Swapping side chains in a nanobody against an ovomucoid-like protein

The target was an ovomucoid-like protein from Galleriinae: MDYKVLFLLALSVTCLSADETASSTCACPKIYAPVCASNGETYNSPCEFRCHAEEINLETGATIYIIRNGRCERE

The binder was a nanobody that began with this sequence: QVQLVESGGGLVQAGGSLRLSCAASGSTVSDNQVGWYRQAPGKQRELVAAILIGGNTNYADSVKGRFTISRDNAKNTVYLQMNSLKPGDTAVYYCNLFEISDTSVDEYWGQGTQVTVSS

In silico complex, binder last:
């Protein structure tokens, strides 16, 4: 039996960089309930969406909204 | 059971005004995201206006300055005031509510109300 293949299939838990610029005044529970927003971003929970939406509105005047439950990339 | 009932549609001359109402039951408009969408024959459904929990609003570019979304928390109702109507505003208008919880976002739609703008 050939052992070479066993080494090459390790993968792929890509650690996703979370957006660390979110407001620290927003305490969100650690719950995975993703939402897809109108800016094309997936947020890990409705709380995270609301925090980021408030920050975006404050900084730019733009208002993002939920377009559906779940991830934008249809996992 | 969340239910959304739209009313206020009809036939109106170009330049006229209508006010649409979306009465909600089984959920609250103040604690959720509520929006108006429209769909004309042969076209995709598009956002017209949305109002978020905090009261911030978003409008499609084609309606900015003419349409206003608002809500009355005491009546649990969301309105779309439509002014300076154009024939291109002719569509079925749908109320949409996203009910937000810690574990999910649930999506609800009304049955729609027809708006017809004559030239």
């Amino acid at each position: 039996m050939d052992y070479k293949v066993l080494f090459l299939l390790a993968l792929s838990v890509t650690c996703l960089s979370a957006d660390e610029t979110a407001s620290s005044t927003c305490a969100c529970p650690k719950i995975y309930a993703p939402v897809c927003a109108s800016n094309g971003e997936t947020y890990n929970s409705p709380c995270e969406f609301r925090c980021h939406a408030e920050e975006i509105n404050l900084e730019t005047g733009a208002t993002i909204y939920i377009i559906r439950n779940g991830r934008c990339e249809r996992e | 059971q969340v239910q959304l009932v739209e009313s206020g549609g009809g036939l109106v001359q170009a330049g006229g005004s209508l006010r649409l109402s979306c009465a909600a039951s089984g959920s609250t408009v103040s604690d959720n995201q509520v929006g108006w969408y429209r769909q004309a024959p042969g076209k995709q459904r598009e956002l017209v206006a949305a109002i978020l929990i905090g009261g911030n609003t978003n409008y499609a570019d084609s309606v900015k300055g003419r349409f206003t979304i608002s809500r009355d928390n005491a009546k649990n109702t969301v309105y779309l005031q439509m002014n300076s109507l154009k024939p291109g505003d002719t569509a079925v208008y749908y109320c949409n509510l996203f009910e937000i919880s810690d574990t999910s976002v649930d999506e609800y739609w009304g049955q729609g109300t027809q708006v017809t703008v004559s030239s």

The site centered on target residues T63 to N69, a loop running into a strand, with V35, P46 and N57 nearby. The binder's CDR2 loop lay against target T63, its CDR1 loop and framework met Y65, and its CDR3 loop gathered around I66. Residues are numbered sequentially along each chain, not by an antibody scheme.

Every structure and binding effect described here was computed, and none was measured. A script chose the swaps, building each variant on the working design, meaning the best one so far.

The first variant was N56R/N58G, in CDR2. Binder N56 had hydrogen-bonded to target N57 and rested on T63, while binder N58 had bonded to the target's T63 backbone and lain against T63 and Y65. The pair was predicted to diminish binding sharply and was dropped. No reliable bound structure emerged, so added bulk at 56 and lost contacts at 58 were both possible causes.

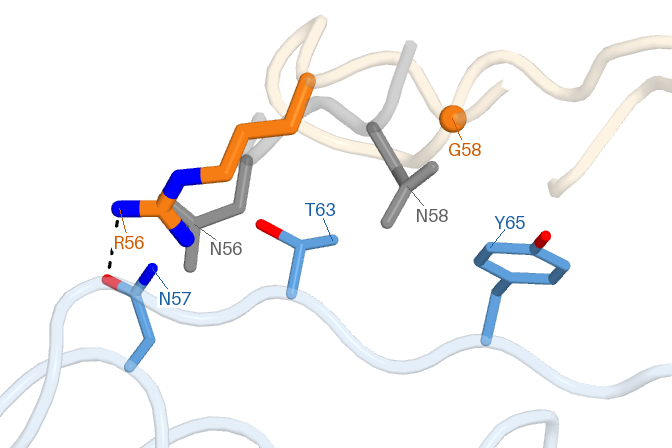
N56R/N58G beside target N57, T63 and Y65, with old side chains in gray, new ones in orange and target residues in blue. The close-ups each come from a single predicted structure, whose polar contacts are dashed; the text goes by what most predictions agree on, which may be fewer bonds.

Q33Y changed a CDR1 glutamine that sat against target Y65 and I66 and hydrogen-bonded to the I66 backbone. Predicted binding was greatly diminished, so glutamine stayed. The variant could not be placed on the target with confidence. A rigid ring probably could not reproduce the bond that the slim, flexible amide had made.

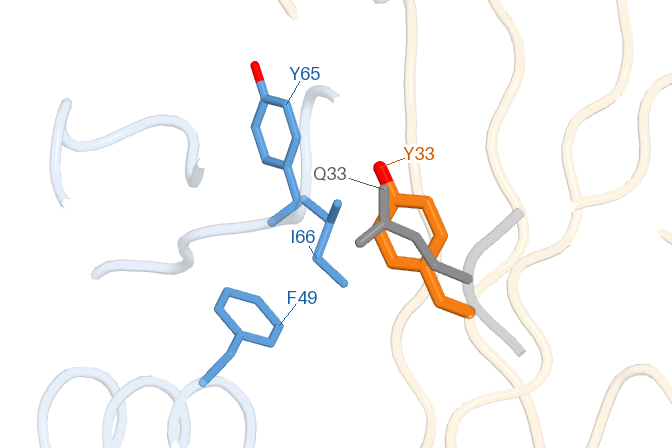
Q33Y with target F49, Y65 and I66.

L52G/T57Y altered two CDR2 residues that met target T63, L52 through packing and T57 through a backbone hydrogen bond. The variant was predicted to diminish binding and was set aside. G52 made no lasting contact, and Y57 only grazed T63. Binder N56 also lost its bond to target N57, although binder D102 gained a salt bridge to target R50. The hold around T63 seemed to have loosened, with either swap a possible cause.

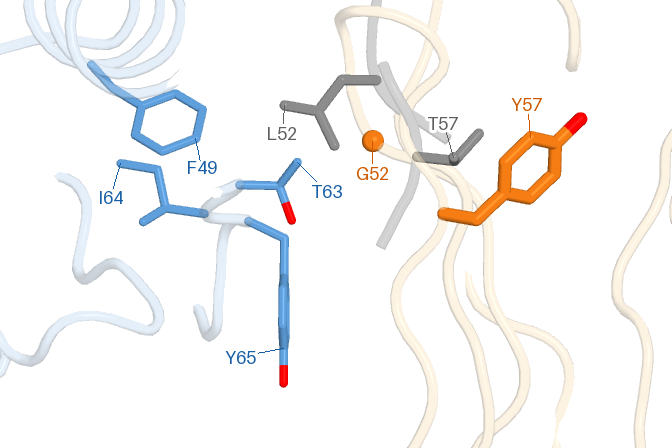
L52G/T57Y with target F49, T63, I64 and Y65.

In CDR3, S101G removed a side chain that only brushed target P46. Predicted binding was essentially unchanged, and the swap was not adopted. Glycine brushed P46 just as lightly, suggesting that the serine had contributed little.

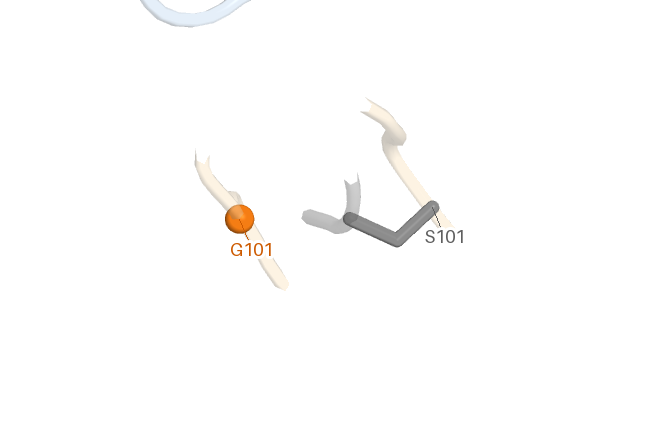
S101G, with no target residue close enough to be drawn.

N58R replaced the CDR2 asparagine that bonded to the target's T63 backbone and touched T63 and Y65. It was predicted to diminish binding, and asparagine remained. Arginine kept only the Y65 contact, while binder N56 and T57 lost their hydrogen bonds to the target. New links from binder I100 and D102 to target R50 did not compensate. The short amide likely held this part of CDR2 at a distance that suited its neighbors too.

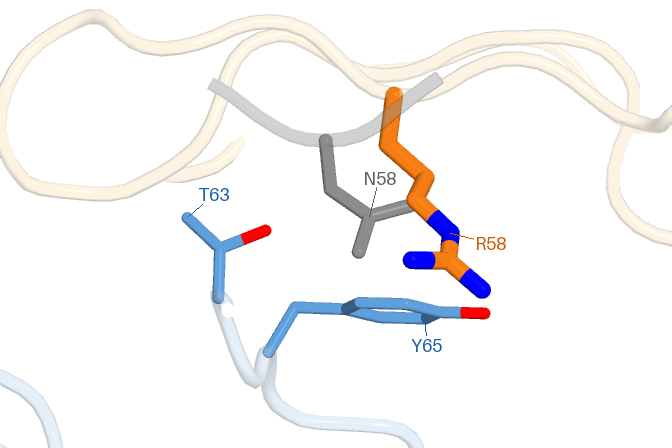
N58R with target T63 and Y65.

F98K put lysine in place of a CDR3 ring that lay across target I66, I67 and R68. This was predicted to diminish binding severely and was discarded, with no dependable complex to inspect. Plausibly, it both removed a broad nonpolar surface and brought a positive charge close to the target's positive R68.

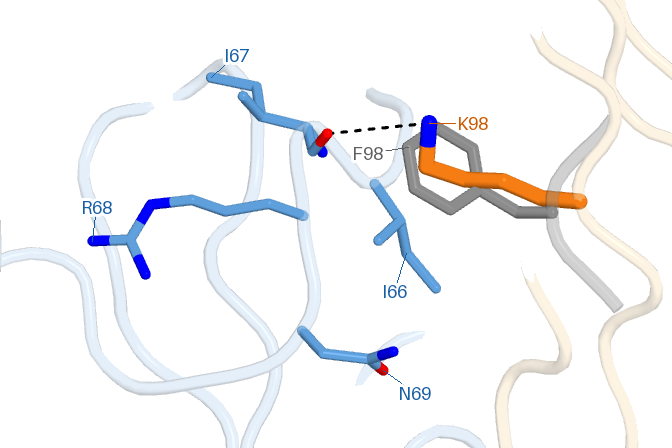
F98K with target I66, I67, R68 and N69.

N58R/I100A combined the earlier swap beside target T63 and Y65 with the trimming of a CDR3 isoleucine that touched target P46 and I66. Predicted binding was strongly diminished, and neither swap was kept. The bound arrangement was uncertain. Since N58R alone had cost less, the extra loss pointed to I100A, perhaps because alanine was too short to cover that nonpolar patch.

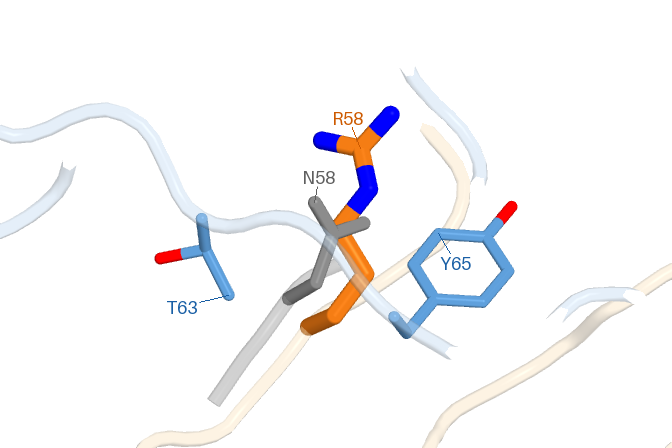
The N58R swap of this pair, with target T63 and Y65.

V105W enlarged a CDR3 valine that nestled among target V35, P46 and I66 and made a backbone hydrogen bond to N69. The swap was predicted to diminish binding by a wide margin and went no further. No trustworthy complex was obtained, but tryptophan may simply have been too large for the space.

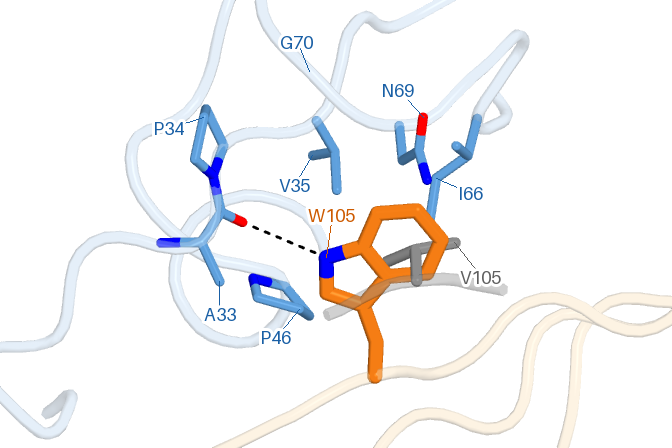
V105W with nearby target residues, including V35, P46, I66 and N69.

V105Y placed tyrosine in the same spot among target V35, P46 and I66. Predicted binding was again heavily diminished, leaving valine in place. This variant also lacked a credible bound structure. The similar results for two different rings suggested a hollow sized for a compact side chain.

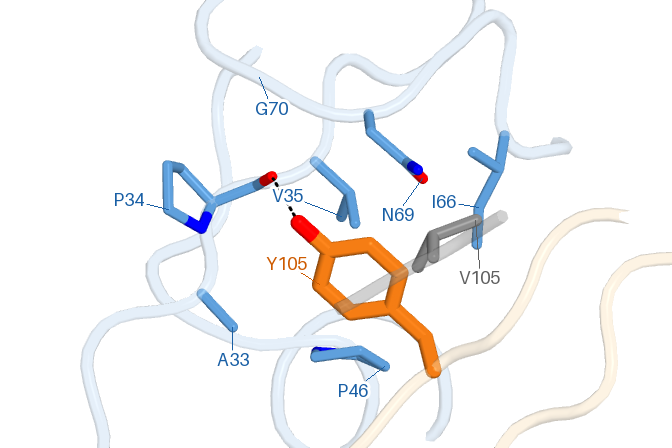
V105Y with nearby target residues, including V35, P46, I66 and N69.

I53W enlarged a CDR2 residue that only skimmed target R50. It was predicted to boost binding and became part of the working design. Tryptophan settled against F49 and R50 on the target's helix, although binder V105 lost its contact with target V35. The broad ring apparently reached a surface that isoleucine had left unused, and both phenylalanine and arginine offer flat groups that suit an aromatic partner.

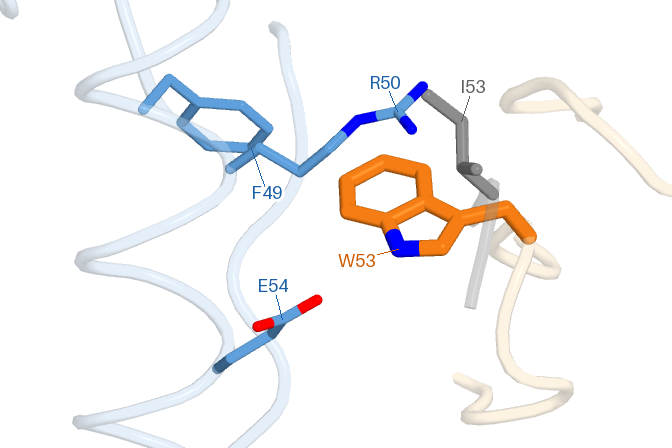
I53W with target F49, R50 and E54.

With W53 in place came N56R/S104G. Binder N56 had bonded to target N57 and touched T63, and binder S104, in CDR3, had grazed target P46. Predicted binding stayed about level, so the pair was not carried forward. R56 formed a salt bridge with target E54 and kept the N57 bond, but left T63. G104 brushed target A33 and P46, and binder T103 came away from target I31. Gains and losses may have canceled. The result also hinted that N58G had been the costly half of the first variant, though the surrounding sequence differed.

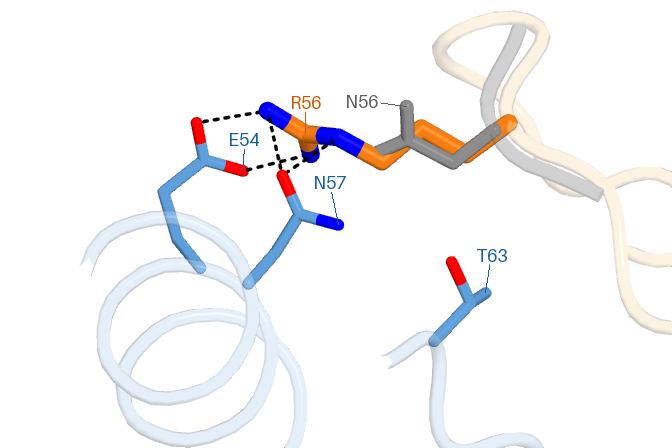
N56R with target E54, N57 and T63.

F98L exchanged the CDR3 ring spanning target I66, I67 and R68 for a smaller nonpolar side chain. The swap was predicted to diminish binding and was left out. Leucine reached only I66, and binder V105 lost its own contact with that residue. Being nonpolar was apparently not enough without the reach of a ring.

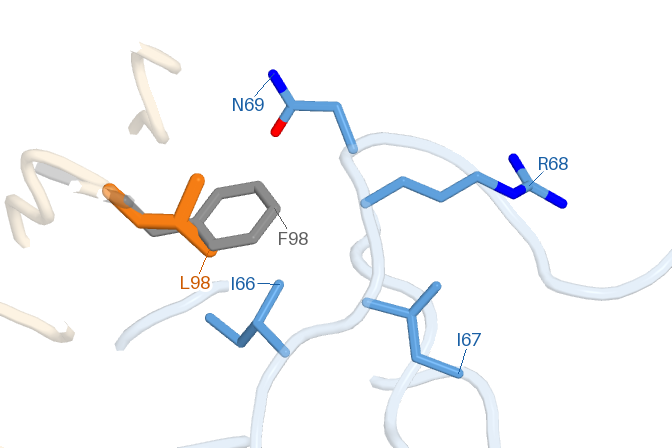
F98L with target I66, I67, R68 and N69.

Q33G/F98E changed both the glutamine bonded to the target's I66 backbone and the phenylalanine lying over target I66 to R68. Together they were predicted to diminish binding drastically, and both were dropped. No convincing complex was modeled. Glutamate might in principle have paired with target R68, but stripping two side chains from around I66 probably outweighed any attraction. Their separate costs were unknown.

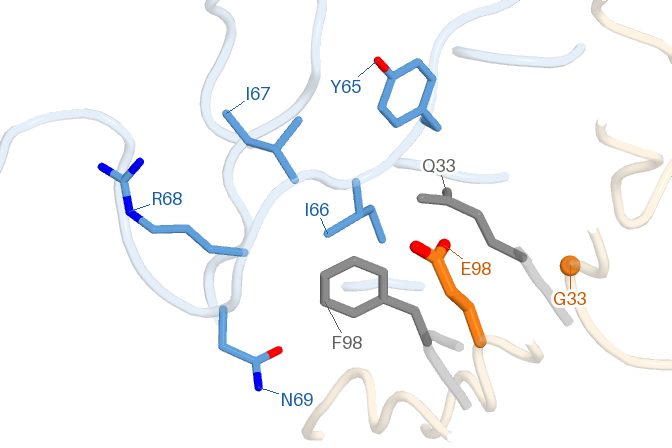
Q33G/F98E with target Y65, I66, I67, R68 and N69.

Q33M/I100W replaced that same glutamine along with the CDR3 isoleucine, which by then rested on target R50 and I66. Predicted binding was greatly diminished, and the working design stood. The binder's placement was too uncertain to read. Methionine lacks the amide needed for glutamine's hydrogen bond, and tryptophan may have crowded the interface, so either could have been responsible.

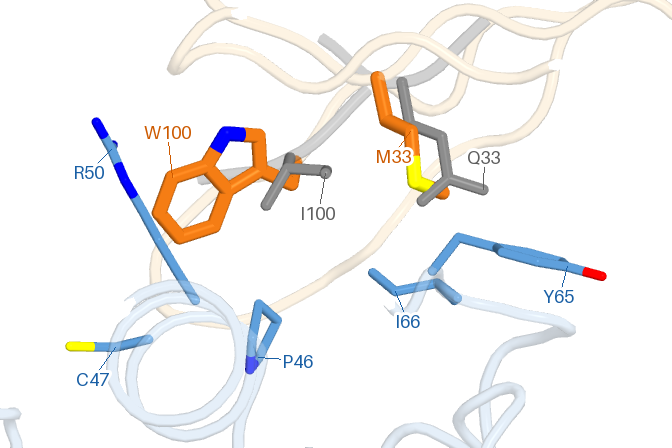
Q33M/I100W with target P46, C47, R50, Y65 and I66.

F98I put a branched side chain where the binder's ring covered target I66, I67 and R68. It was predicted to diminish binding, and phenylalanine stayed. Like leucine, isoleucine touched only I66. Binder I100, D102 and E107 picked up contacts with target P46, R50 and R68, respectively, while binder T57 lost its bond to target T63. Those additions seemingly could not replace a flat face along the target's strand.

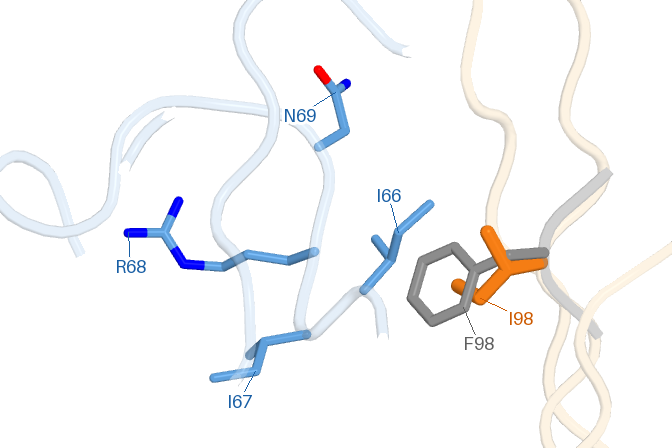
F98I with target I66, I67, R68 and N69.

G54K/D102S changed a CDR2 glycine with no consistent target contact and a CDR3 aspartate that leaned on target C47. The pair was predicted to boost binding, and both swaps joined the working design. K54 lay against target E54, while S102 only skimmed target I31, P46 and C47. Binder W53 extended onto target A53, and binder N56 now bonded to target T63 and rested on N57, the reverse of before. A positive lysine may have suited the negative E54, but no salt bridge appeared, and neither swap was tested alone.

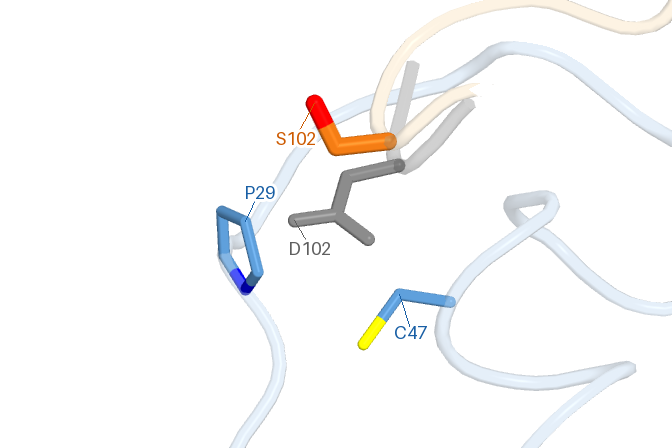
D102S with target P29 and C47.

F98W set a larger ring in place of the phenylalanine over target I66, I67 and R68. This was predicted to boost binding and was kept. Tryptophan covered target I66, R68 and N69, giving up I67. Binder V105 also met N69 and recovered the backbone bond to it seen at the start, while binder T103 eased off target I31. The swaps at 98 together suggested a need for an aromatic face broad enough to span I66 and R68.

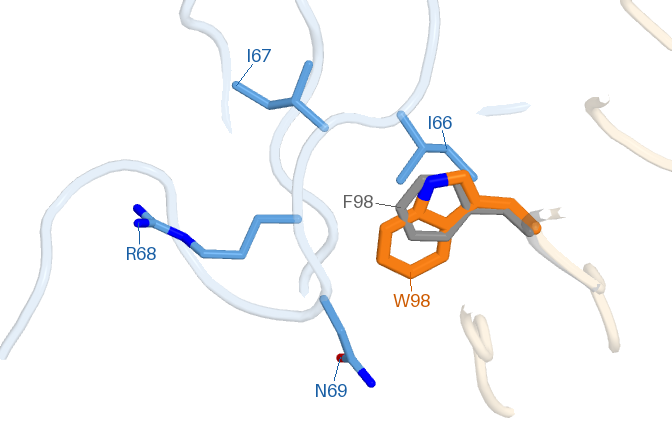
F98W with target I66, I67, R68 and N69.

T103L changed a CDR3 threonine in glancing contact with target I31, A33 and P46. It made little difference to predicted binding and was not retained. Leucine touched the same residues just as faintly, probably because this position lay at the rim of the interface.

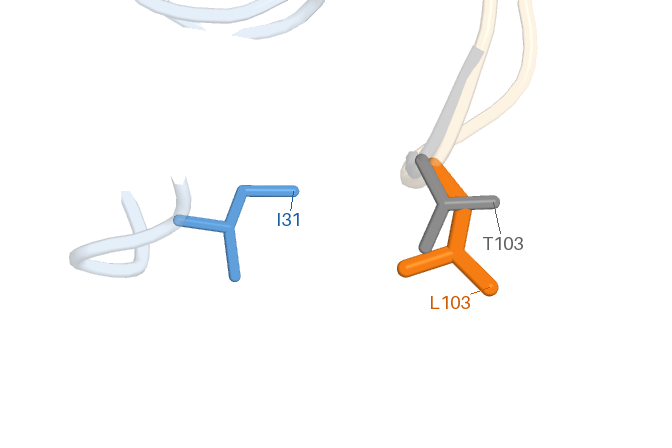
T103L with target I31.

The best design overall carried I53W/G54K/F98W/D102S and was predicted to bind far better than the start, in a confidently modeled complex: QVQLVESGGGLVQAGGSLRLSCAASGSTVSDNQVGWYRQAPGKQRELVAAILWKGNTNYADSVKGRFTISRDNAKNTVYLQMNSLKPGDTAVYYCNLWEISSTSVDEYWGQGTQVTVSS

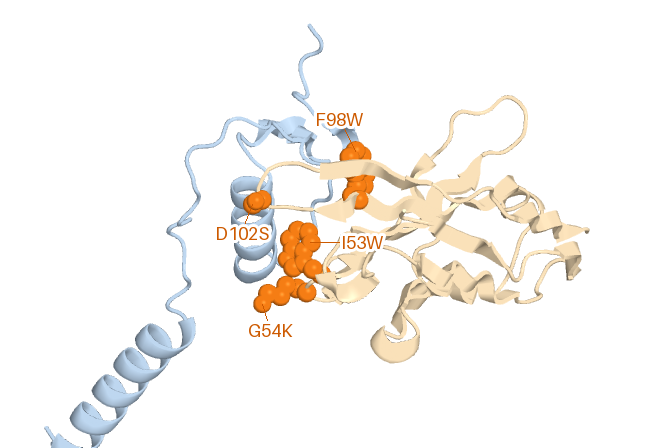
The whole final complex, with the target in pale blue, the binder in pale orange and side chains that differ from the start as orange spheres.

The predictions favored a binder that held the target's T63 to N69 stretch with both hydrogen bonds and close packing. Binder Q33 and N58 supplied amides that bonded to the target backbone, supported by L52, N56 and T57 around target T63 and by framework L47 on target Y65. Around target I66, the preferred binder residues were a large aromatic at 98, a medium nonpolar side chain at 100 and a compact one at 105. On the target's helix, the predictions favored tryptophan at binder position 53. Lysine at 54 and serine at 102 were favored as a pair, while the swaps tried at 101, 103 and 104 seemed to matter little.

The predictions argued against charged or nonaromatic side chains at binder position 98, large rings at 105, tyrosine at 33 and arginine at 58. Paired swaps also cautioned, less directly, against resizing 100 or disturbing 52 and 57. Added bulk was favored where it could spread over neighboring target surface, as at 53 and 98, and disfavored where a smaller side chain already appeared to fit.